The surface this nanobody covers on its target, a phage antirepressor KilAC domain-containing protein from Eubacteriales, combines a short, partly hydrophobic loop and its flanking helices with a C-terminal helix rich in leucine and glutamate. All structures and binding effects described here are predicted by computer, and none has been measured.

Target sequence: MNQIASSKNSLLVREVAKVISKSNGIIIGEKRLYEKLRVWGLVFKNSTEPKQFAVEKGYLETVEGTRETSTGVFTYRTTRVTGKGQEYILKRLLKEEEEQLSMLS

Starting nanobody: QVQLVESGGGLVQAGDSLRLSCAASGRTSSISAMAWFRQAPGKEREFVAAIRLITGITYYADSVRGRFTISKDNAKNTVNLRMNSLKSEDTAIYYCAALRSYDDDDDGGGIEIIYWGQGTQVTVSS

A model of the two together, with the target as the first chain:
């Protein structure tokens, strides 16, 4: 069972999209989910980098890695979604779907 | 290839309860949710309630929240709408609809109606 707010249980945005699609029947891919994160103010525009608000609320985190190339050692940063962030995203997606259903007709 | 058949409509008095049912038959594998819509005379058709078939998550229009309950019976492949505390404003033709969720990279993801039932009349007299 996933522990709420544990960084050990964090997922890539792509993985969150797959989990939500399987678990809740909301069809959403990584590209679309990132677009929503930007609109909601959790990620910088034209970027995958979390905004400070998202990190402070405990929704998103950045994991640093290194890679060795012929020209040197480079660092890279990967955005991950915490358990708390996954819950927030799901709740917000369900609310948006409710609004969409109300506009069908 | 899906047929939706509504039943349970009728004439009732304000304050009464009524239960509508929608039976789905055929190739239902593409259906992610079932919903009720209604259309009163001279008005546009409007959303009433929906239920996701796998998860059981329910949605309601504000005008019916707390009075109507949508539920599913997987064994009978049916979706029900229990309507309590009916008002004259609830008078309408009620349509069952089958919905599919999708993700379209060009237009974004969403939910769309793919099949409609024939409708059943509900009339609430004061």
């Amino acid at each position: 069972m996933n522990q709420i707010a544990s960084s050990k249980n964090s997922l890539l945005v792509r993985e969150v999209a797959k989990v939500i699609s399987k678990s809740n029947g909301i069809i959403i891919g990584e590209k679309r989910l990132y677009e929503k994160l930007r609109v909601w103010g959790l990620v910088f525009k034209n970027s995958t980098e979390p905004k400070q608000f998202a990190v402070e609320k405990g929704y998103l985190e950045t994991v640093e890695g290194t890679r060795e190339t012929s020209t040197g050692v480079f660092t890279y940063r990967t955005t991950r979604v915490t358990g708390k962030g996954q819950e927030y995203i799901l709740k917000r997606l369900l609310k948006e779907e409710e609004e969409q259903l109300s506009m069908l007709s | 290839q899906v047929q939706l058949v509504e039943s349970g409509g009728g004439l009732v008095q304000a304050g009464d309860s009524l239960r509508l049912s929608c039976a789905a038959s055929g190739r239902t594998s593409s259906i992610s949710a079932m919903a009720w819509f209604r259309q009163a005379p001279g008005k546009e058709r409007e959303f009433v309630a929906a239920i996701r078939l796998i998860t059981g998550i329910t949605y309601y229009a504000d005008s019916v929240r707390g009075r109507f309950t949508i539920s599913k019976d997987n064994a009978k492949n049916t979706v029900n709408l229990r309507m309590n505390s009916l008002k004259s404003e609830d008078t309408a033709i009620y349509y069952c609809a089958a919905l599919r969720s999708y993700d379209d990279d060009d237009d974004g993801g969403g939910i769309e109606i793919i099949y409609w039932g024939q409708g059943t009349q509900v009339t609430v007299s004061s």

Numbering runs sequentially along each chain, without an antibody scheme. Residues belong to the binder unless marked as the target's. Each variant is built from and compared with the parent sequence, the best design up to that point.

## Variant 1

In CDR3, S101 lies against target I27 and I113 against target L104. Y102 grazes target I27, and A50 in CDR2 grazes target L101. What does A50L + S101G + Y102P + I113L do?

It scores far below the parent sequence, with no reliable binding pose. Adjacent glycine and proline may reshape CDR3, but no single replacement can be blamed.

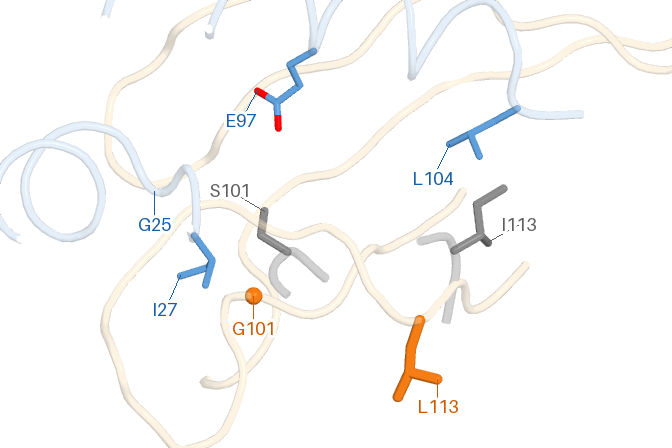
S101G and I113L are overlaid on the earlier pose near target G25, I27, E97 and L104, with old side chains gray, new ones orange and target residues blue. Each close-up shows one of several predicted models, with close polar atoms joined by dashes; only those that persist from model to model count as bonds in the text.

## Variant 2

The backbone of D104 hydrogen-bonds to target R32, which D105 and G108 brush, while S101 meets target I27. How does S101G + D104N + D105N + G108I fare?

It underperforms badly in silico and cannot be placed confidently. Removing two negative charges near an arginine is one possible cause.

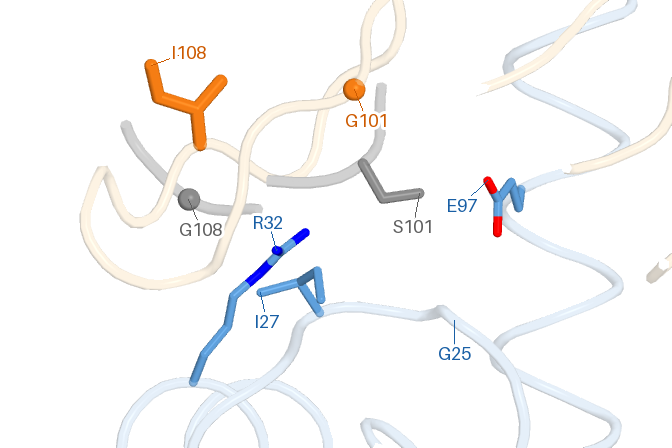
S101G and G108I are shown with target G25, I27, R32 and E97.

## Variant 3

G110 in CDR3 has only slight contact with target Q100. What follows from G110T alone?

The replacement is predicted to destabilize the complex severely, leaving no dependable pose. So slight a contact explains little. The loop probably needs a backbone shape or tight fit that glycine allows.

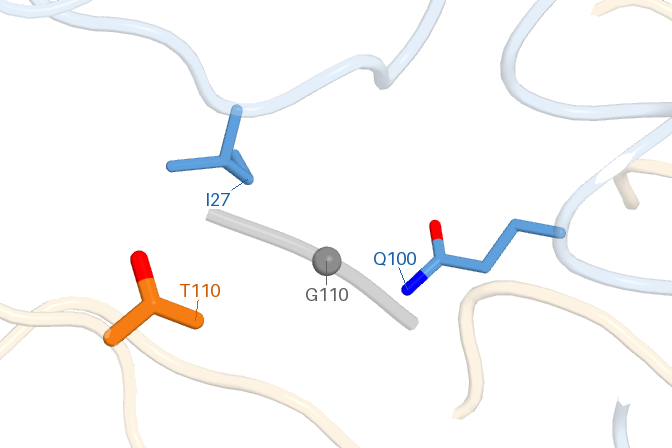
G110T is overlaid on the earlier pose beside target I27 and Q100.

## Variant 4

Y59 in CDR2 hydrogen-bonds to target E97 and rests against target E97, E98 and L101. S101 meets target I27, D105 and G109 skim target R32, and G109 also skims target Q100. Where does Y59H + S101R + D105E + G109R land?

It scores about level with the parent sequence, which stays. The pose shifts: H59 contacts target L101 and S102 and hydrogen-bonds to target S105, R101 forms a salt bridge with target E97, and R109 meets target I27. Framework F37 loses target L104, so gains and losses may cancel.

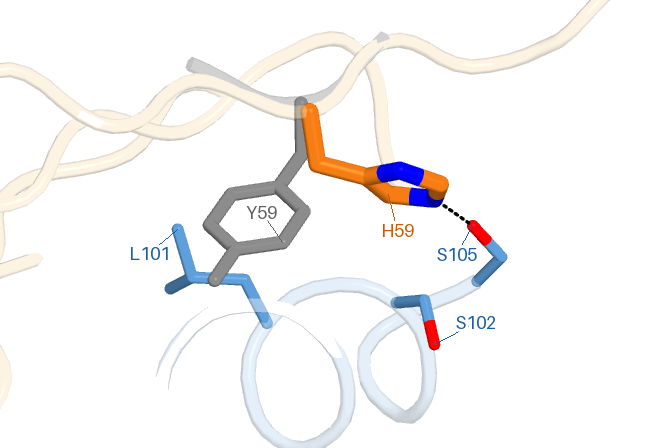
Y59H is shown with target L101, S102 and S105, the old binder overlaid on the new pose.

## Variant 5

I111 sits against target Q100 and L101, and G109 brushes target R32 and Q100. What is the effect of G109A + I111R?

This variant falls far below the parent sequence in score, and its pose is uncertain. A long, charged side chain may suit the leucine-bearing surface poorly, though G109A could contribute.

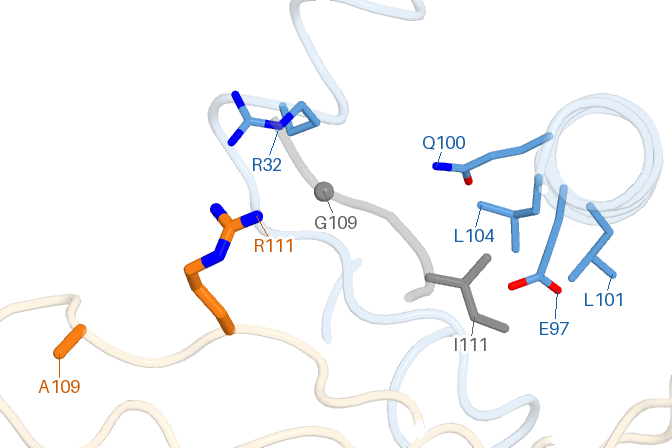
I111R and G109A are overlaid on the earlier pose near target R32, E97, Q100, L101 and L104.

## Variant 6

S101 contacts target I27, the D104 backbone bonds to target R32, and G108 and G110 graze target R32 and Q100, respectively. How does S101P + D104T + G108T + G110A compare?

It underperforms in silico and yields no trustworthy pose. Adding a proline and removing two glycines may restrict CDR3, consistent with G110T.

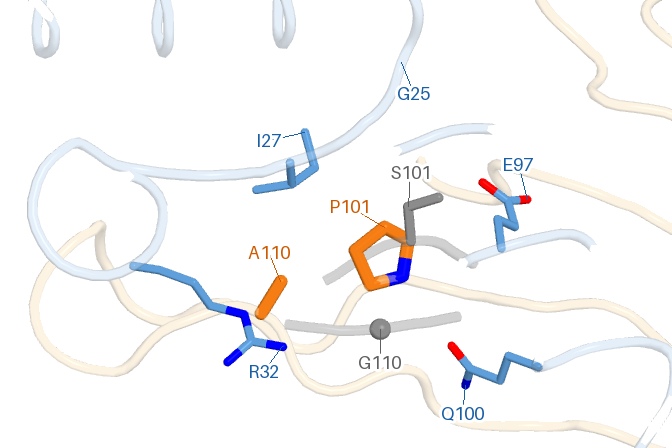
S101P and G110A appear with target G25, I27, R32, E97 and Q100.

## Variant 7

D107 has no lasting target contact, while I111 lies against target Q100 and L101. What does D107G + I111V do?

The pair is predicted to stabilize the complex greatly and becomes the parent sequence. V111 contacts target E97 and Q100, bonding to the latter through its backbone, and G107 skims target K31 and R32. R52 and S101 gain hydrogen bonds to the backbones of target N24 and I27, respectively. A more flexible, less acidic loop with a smaller hydrophobic residue may settle better, but the two replacements cannot be separated.

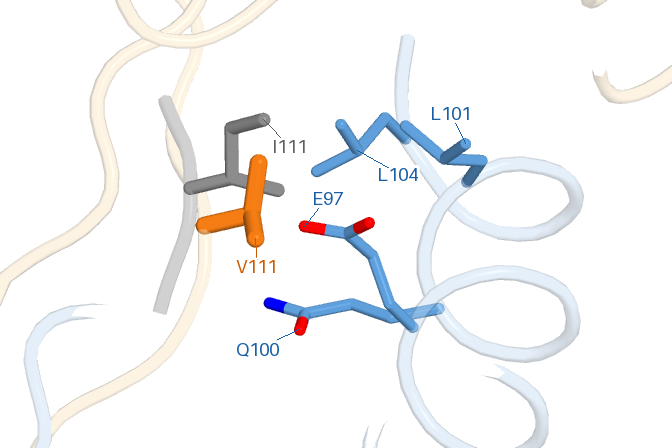
I111V is shown with target E97, Q100, L101 and L104.

## Variant 8

Y59 now hydrogen-bonds to target E97 and the backbone of target L94, and I113 contacts target L104. I54 grazes target K22 through G25, and D106 grazes target K31. What comes of I54F + Y59L + D106S + I113Y?

The variant scores far below the parent sequence, without a credible pose. Leucine cannot supply the tyrosine's hydrogen bonds, and the two new rings may crowd the interface.

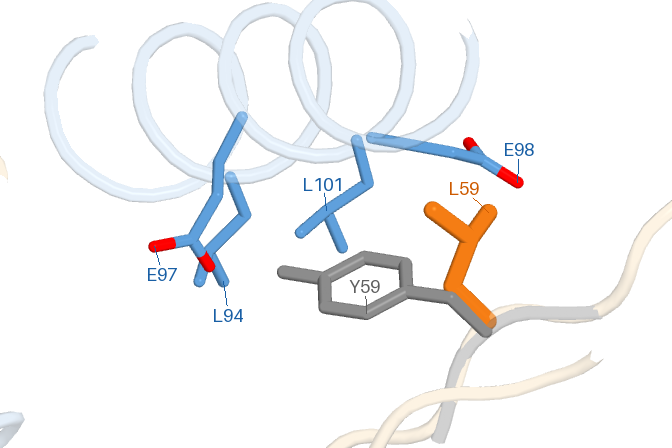
Y59L is overlaid on the earlier pose near target L94, E97, E98 and L101.

## Variant 9

D103 contacts target I27 and I28, bonds to the backbone of target G29 and forms a salt bridge with target R32. G108 and G109 brush that arginine, and V111 meets target E97 and Q100. How does D103F + G108Q + G109E + V111H fare?

Strong destabilization of the complex is predicted. In a shifted pose, Q108 and H111 make new hydrogen bonds, but F103 keeps only target I27, and E109 sits near the like-charged target E97. Repulsion and lost loop contacts plausibly outweigh the gains.

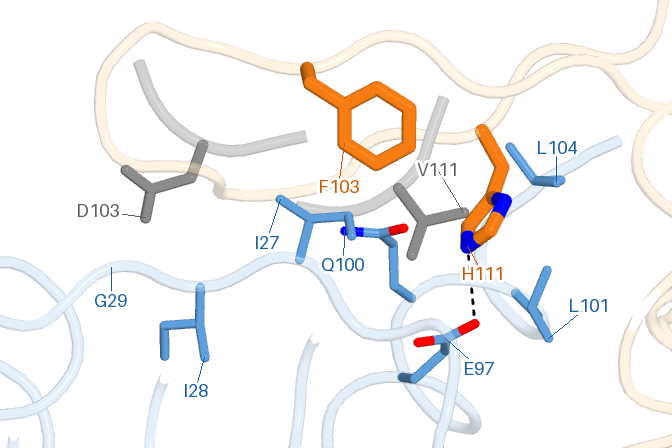
V111H and D103F are shown with target I27, I28, G29, E97, Q100, L101 and L104.

## Variant 10

A33 in CDR1 makes no steady contact with the target. What happens with A33L?

It outperforms the parent sequence in silico and takes its place. L33 reaches target E97, and neighboring S32 gains a hydrogen bond to the backbone of target G25. Leucine probably fills space that alanine leaves empty, without adding charge.

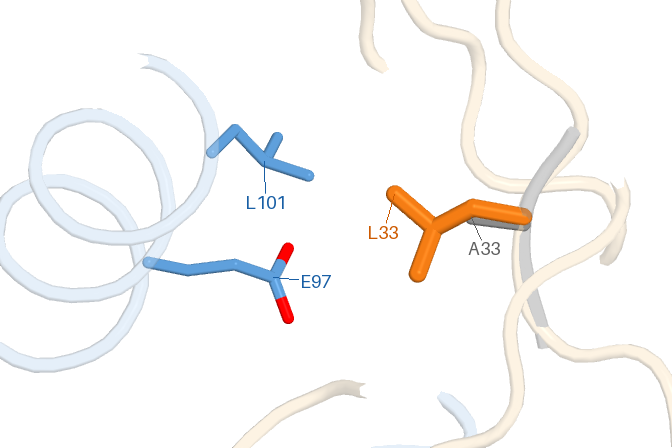
A33L is shown beside target E97 and L101.

## Variant 11

L33 contacts target E97, I57 contacts target L94, Y59 hydrogen-bonds to target E97, and D103 pairs with target R32. What does L33F + I57T + Y59S + D103N do?

Its score is far below that of the parent sequence. F33 still meets target E97, but T57 loses contact, S59 retains only target E98, and N103 keeps a hydrogen bond to target R32 without the salt bridge. The losses probably add up.

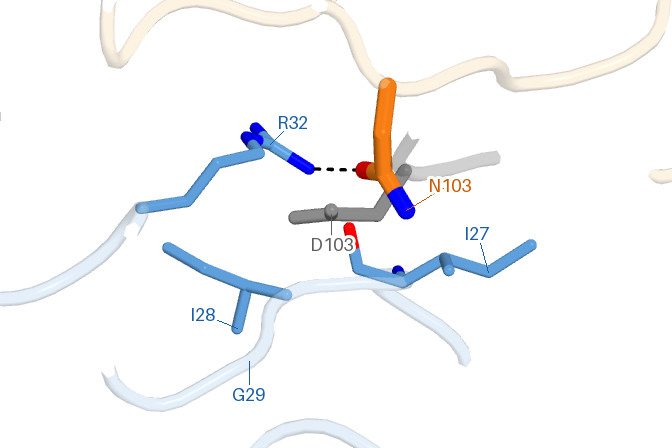
D103N is shown with target I27, I28, G29 and R32.

## Variant 12

L33 rests against the acidic target E97. What is the effect of L33R?

Arginine is predicted to destabilize the complex sharply. It forms a salt bridge with target E97 and bonds to the backbone of target G25, but S32 loses its own bond there, and S101 loses target I26 and its bond to target I27. With R52 already paired to the glutamate, a second arginine may disturb more than it adds.

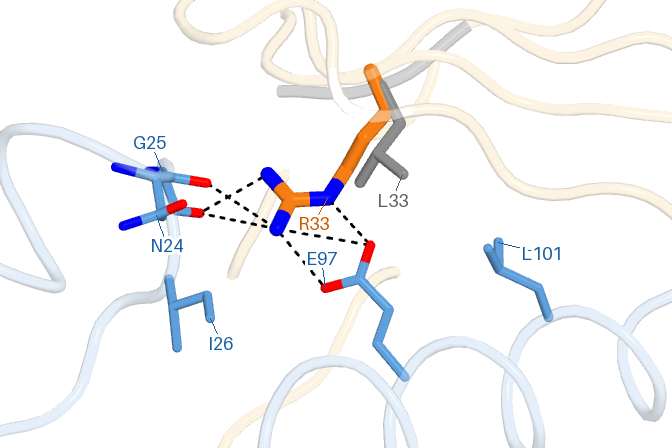
L33R appears with target N24, G25, I26, E97 and L101.

## Variant 13

S101 contacts target I26 and I27 and bonds to the latter's backbone. G108, G109 and G110 skim target R32, with G110 also near target Q100. How does S101F + G108P + G109T + G110F compare?

It underperforms heavily in silico, and no pose is convincing. Replacing three consecutive glycines may prevent the CDR3 turn, and G110 is already known to be sensitive.

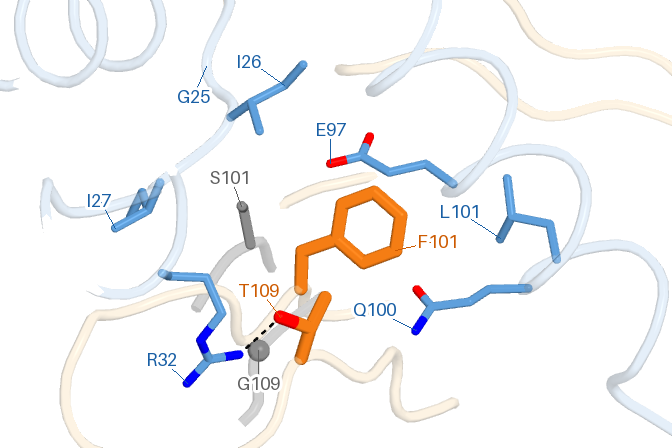
S101F and G109T are shown with target G25, I26, I27, R32, E97, Q100 and L101.

## Variant 14

L33, R52 and Y59 converge on target E97 through packing, a salt bridge and a hydrogen bond, respectively. Y102 grazes target I27 and R32. Where does L33I + R52Y + Y59D + Y102W land?

It scores far below the parent sequence and has no reliable placement. Removing a positive charge and adding a negative one beside target E97 and E98 is a likely contributor.

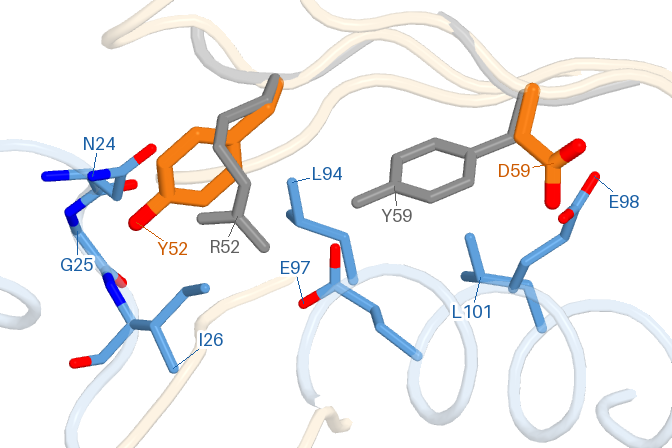
R52Y and Y59D are overlaid on the earlier pose near target N24, G25, I26, L94, E97, E98 and L101.

## Variant 15

D103 contacts target I27 and I28, bonds to the backbone of target G29 and pairs with target R32. What does D103I do alone?

Predicted stability is essentially unchanged, and the parent sequence stays. I103 lies against target I28, R32, K36 and L93, and its backbone bonds to target I27 and R32. These contacts seem to offset the lost salt bridge and the loss of contacts at T55, I57 and R65.

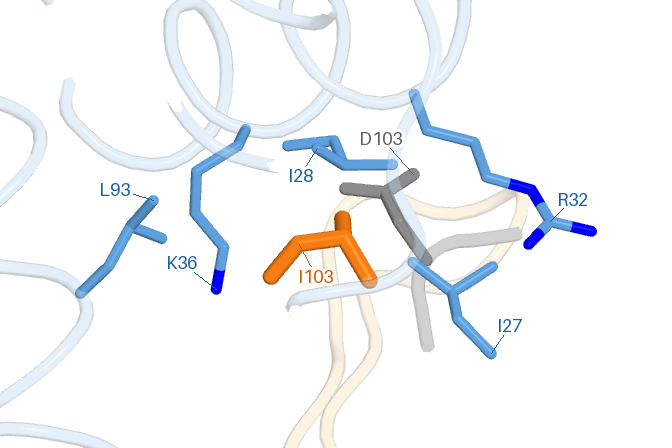
D103I is shown with target I27, I28, R32, K36 and L93, the old binder overlaid on the new pose.

## Variant 16

S29 and D106 have no steady target contact, D103 pairs with target R32, and G109 brushes that arginine. What follows from S29D + D103I + D106S + G109L?

The variant scores above the parent sequence and replaces it. L109 nestles against target L93, E96 and E97, and I103 again bonds to the backbone of target I27. S106 grazes target E35 and V39, while D29 stays out of contact. Since D103I alone is neutral, the new leucine packing is a plausible source of the gain, though it is not tested separately.

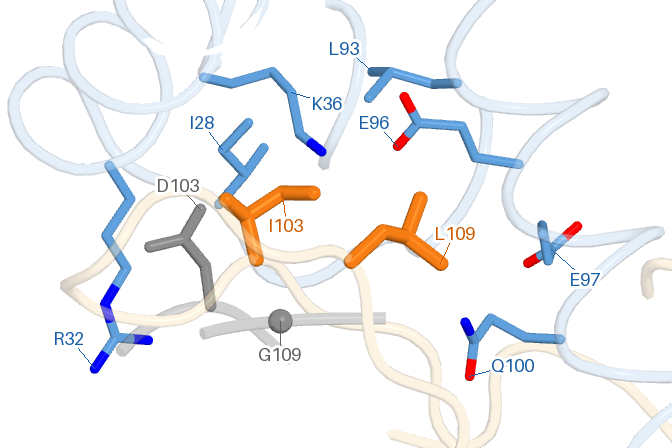
D103I and G109L are shown with target I28, R32, K36, L93, E96, E97 and Q100, the old binder overlaid on the new pose.

## Variant 17

S106 only skims target E35 and V39. How does S106R fare?

It performs about the same in silico, so serine stays. R106 skims the same residues without forming a salt bridge, suggesting a peripheral, tolerant position.

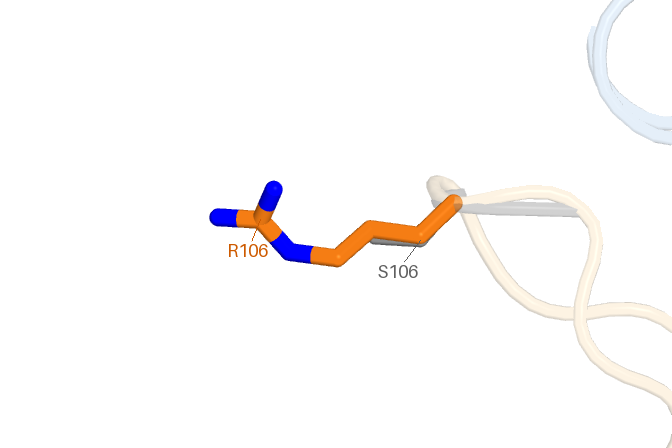
S106R is shown with no target residue close enough to draw.

## Variant 18

Y59 hydrogen-bonds to target E97, L99 grazes target L101 and L104, Y102 contacts target I27, and L109 meets target L93, E96 and E97. What does Y59L + L99K + Y102M + L109T do?

It is predicted to destabilize the complex greatly, and the pose becomes uncertain. Losing the tyrosine's hydrogen bond and weakening hydrophobic packing may both matter.

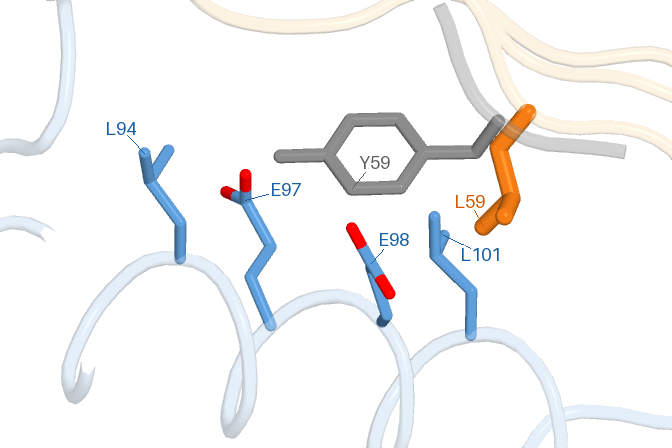
Y59L is shown with target L94, E97, E98 and L101.

## What the predictions favor

The best design is variant 16, which carries S29D + A33L + D103I + D106S + D107G + G109L + I111V relative to the start. It scores far above the starting nanobody, with a confidently modelled interface.

Final sequence: QVQLVESGGGLVQAGDSLRLSCAASGRTDSISLMAWFRQAPGKEREFVAAIRLITGITYYADSVRGRFTISKDNAKNTVNLRMNSLKSEDTAIYYCAALRSYIDDSGGLGVEIIYWGQGTQVTVSS

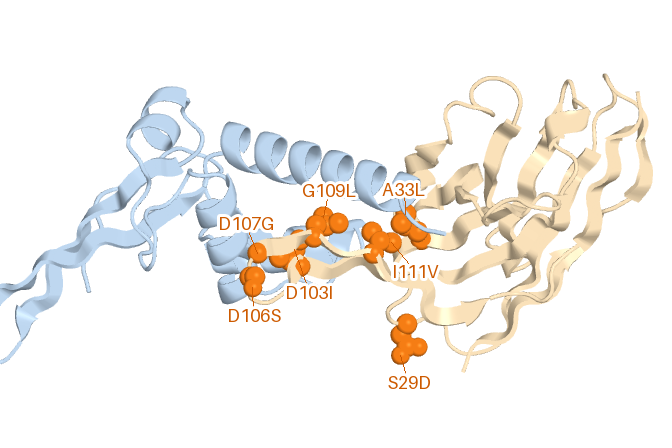
The whole final complex shows the target in pale blue, the binder in pale orange and side chains that differ from the start as orange spheres.

Along the target's C-terminal helix, the predictions favor surrounding target E97 with a salt bridge from R52, hydrogen bonds from Y59 and S101, and leucines at 33 and 109. Hydrophobic F37, F47, V111 and I113 cover the stretch from target Q100 to L104.

At the target loop, they favor backbone hydrogen bonds from S32, R52, S101 and I103, with packing around target I26, I27 and I28. Position 103 accepts aspartate or isoleucine, and D105 supplies the salt bridge to target R32 in the final model.

The clearest things to avoid are threonine in place of G110 and arginine at 33, each costly alone. Combined replacements also argue, less firmly, for keeping glycine at 107 and 108, a compact hydrophobic residue at 111 and a hydrogen-bonding ring at 59, and against placing acidic side chains near target E97.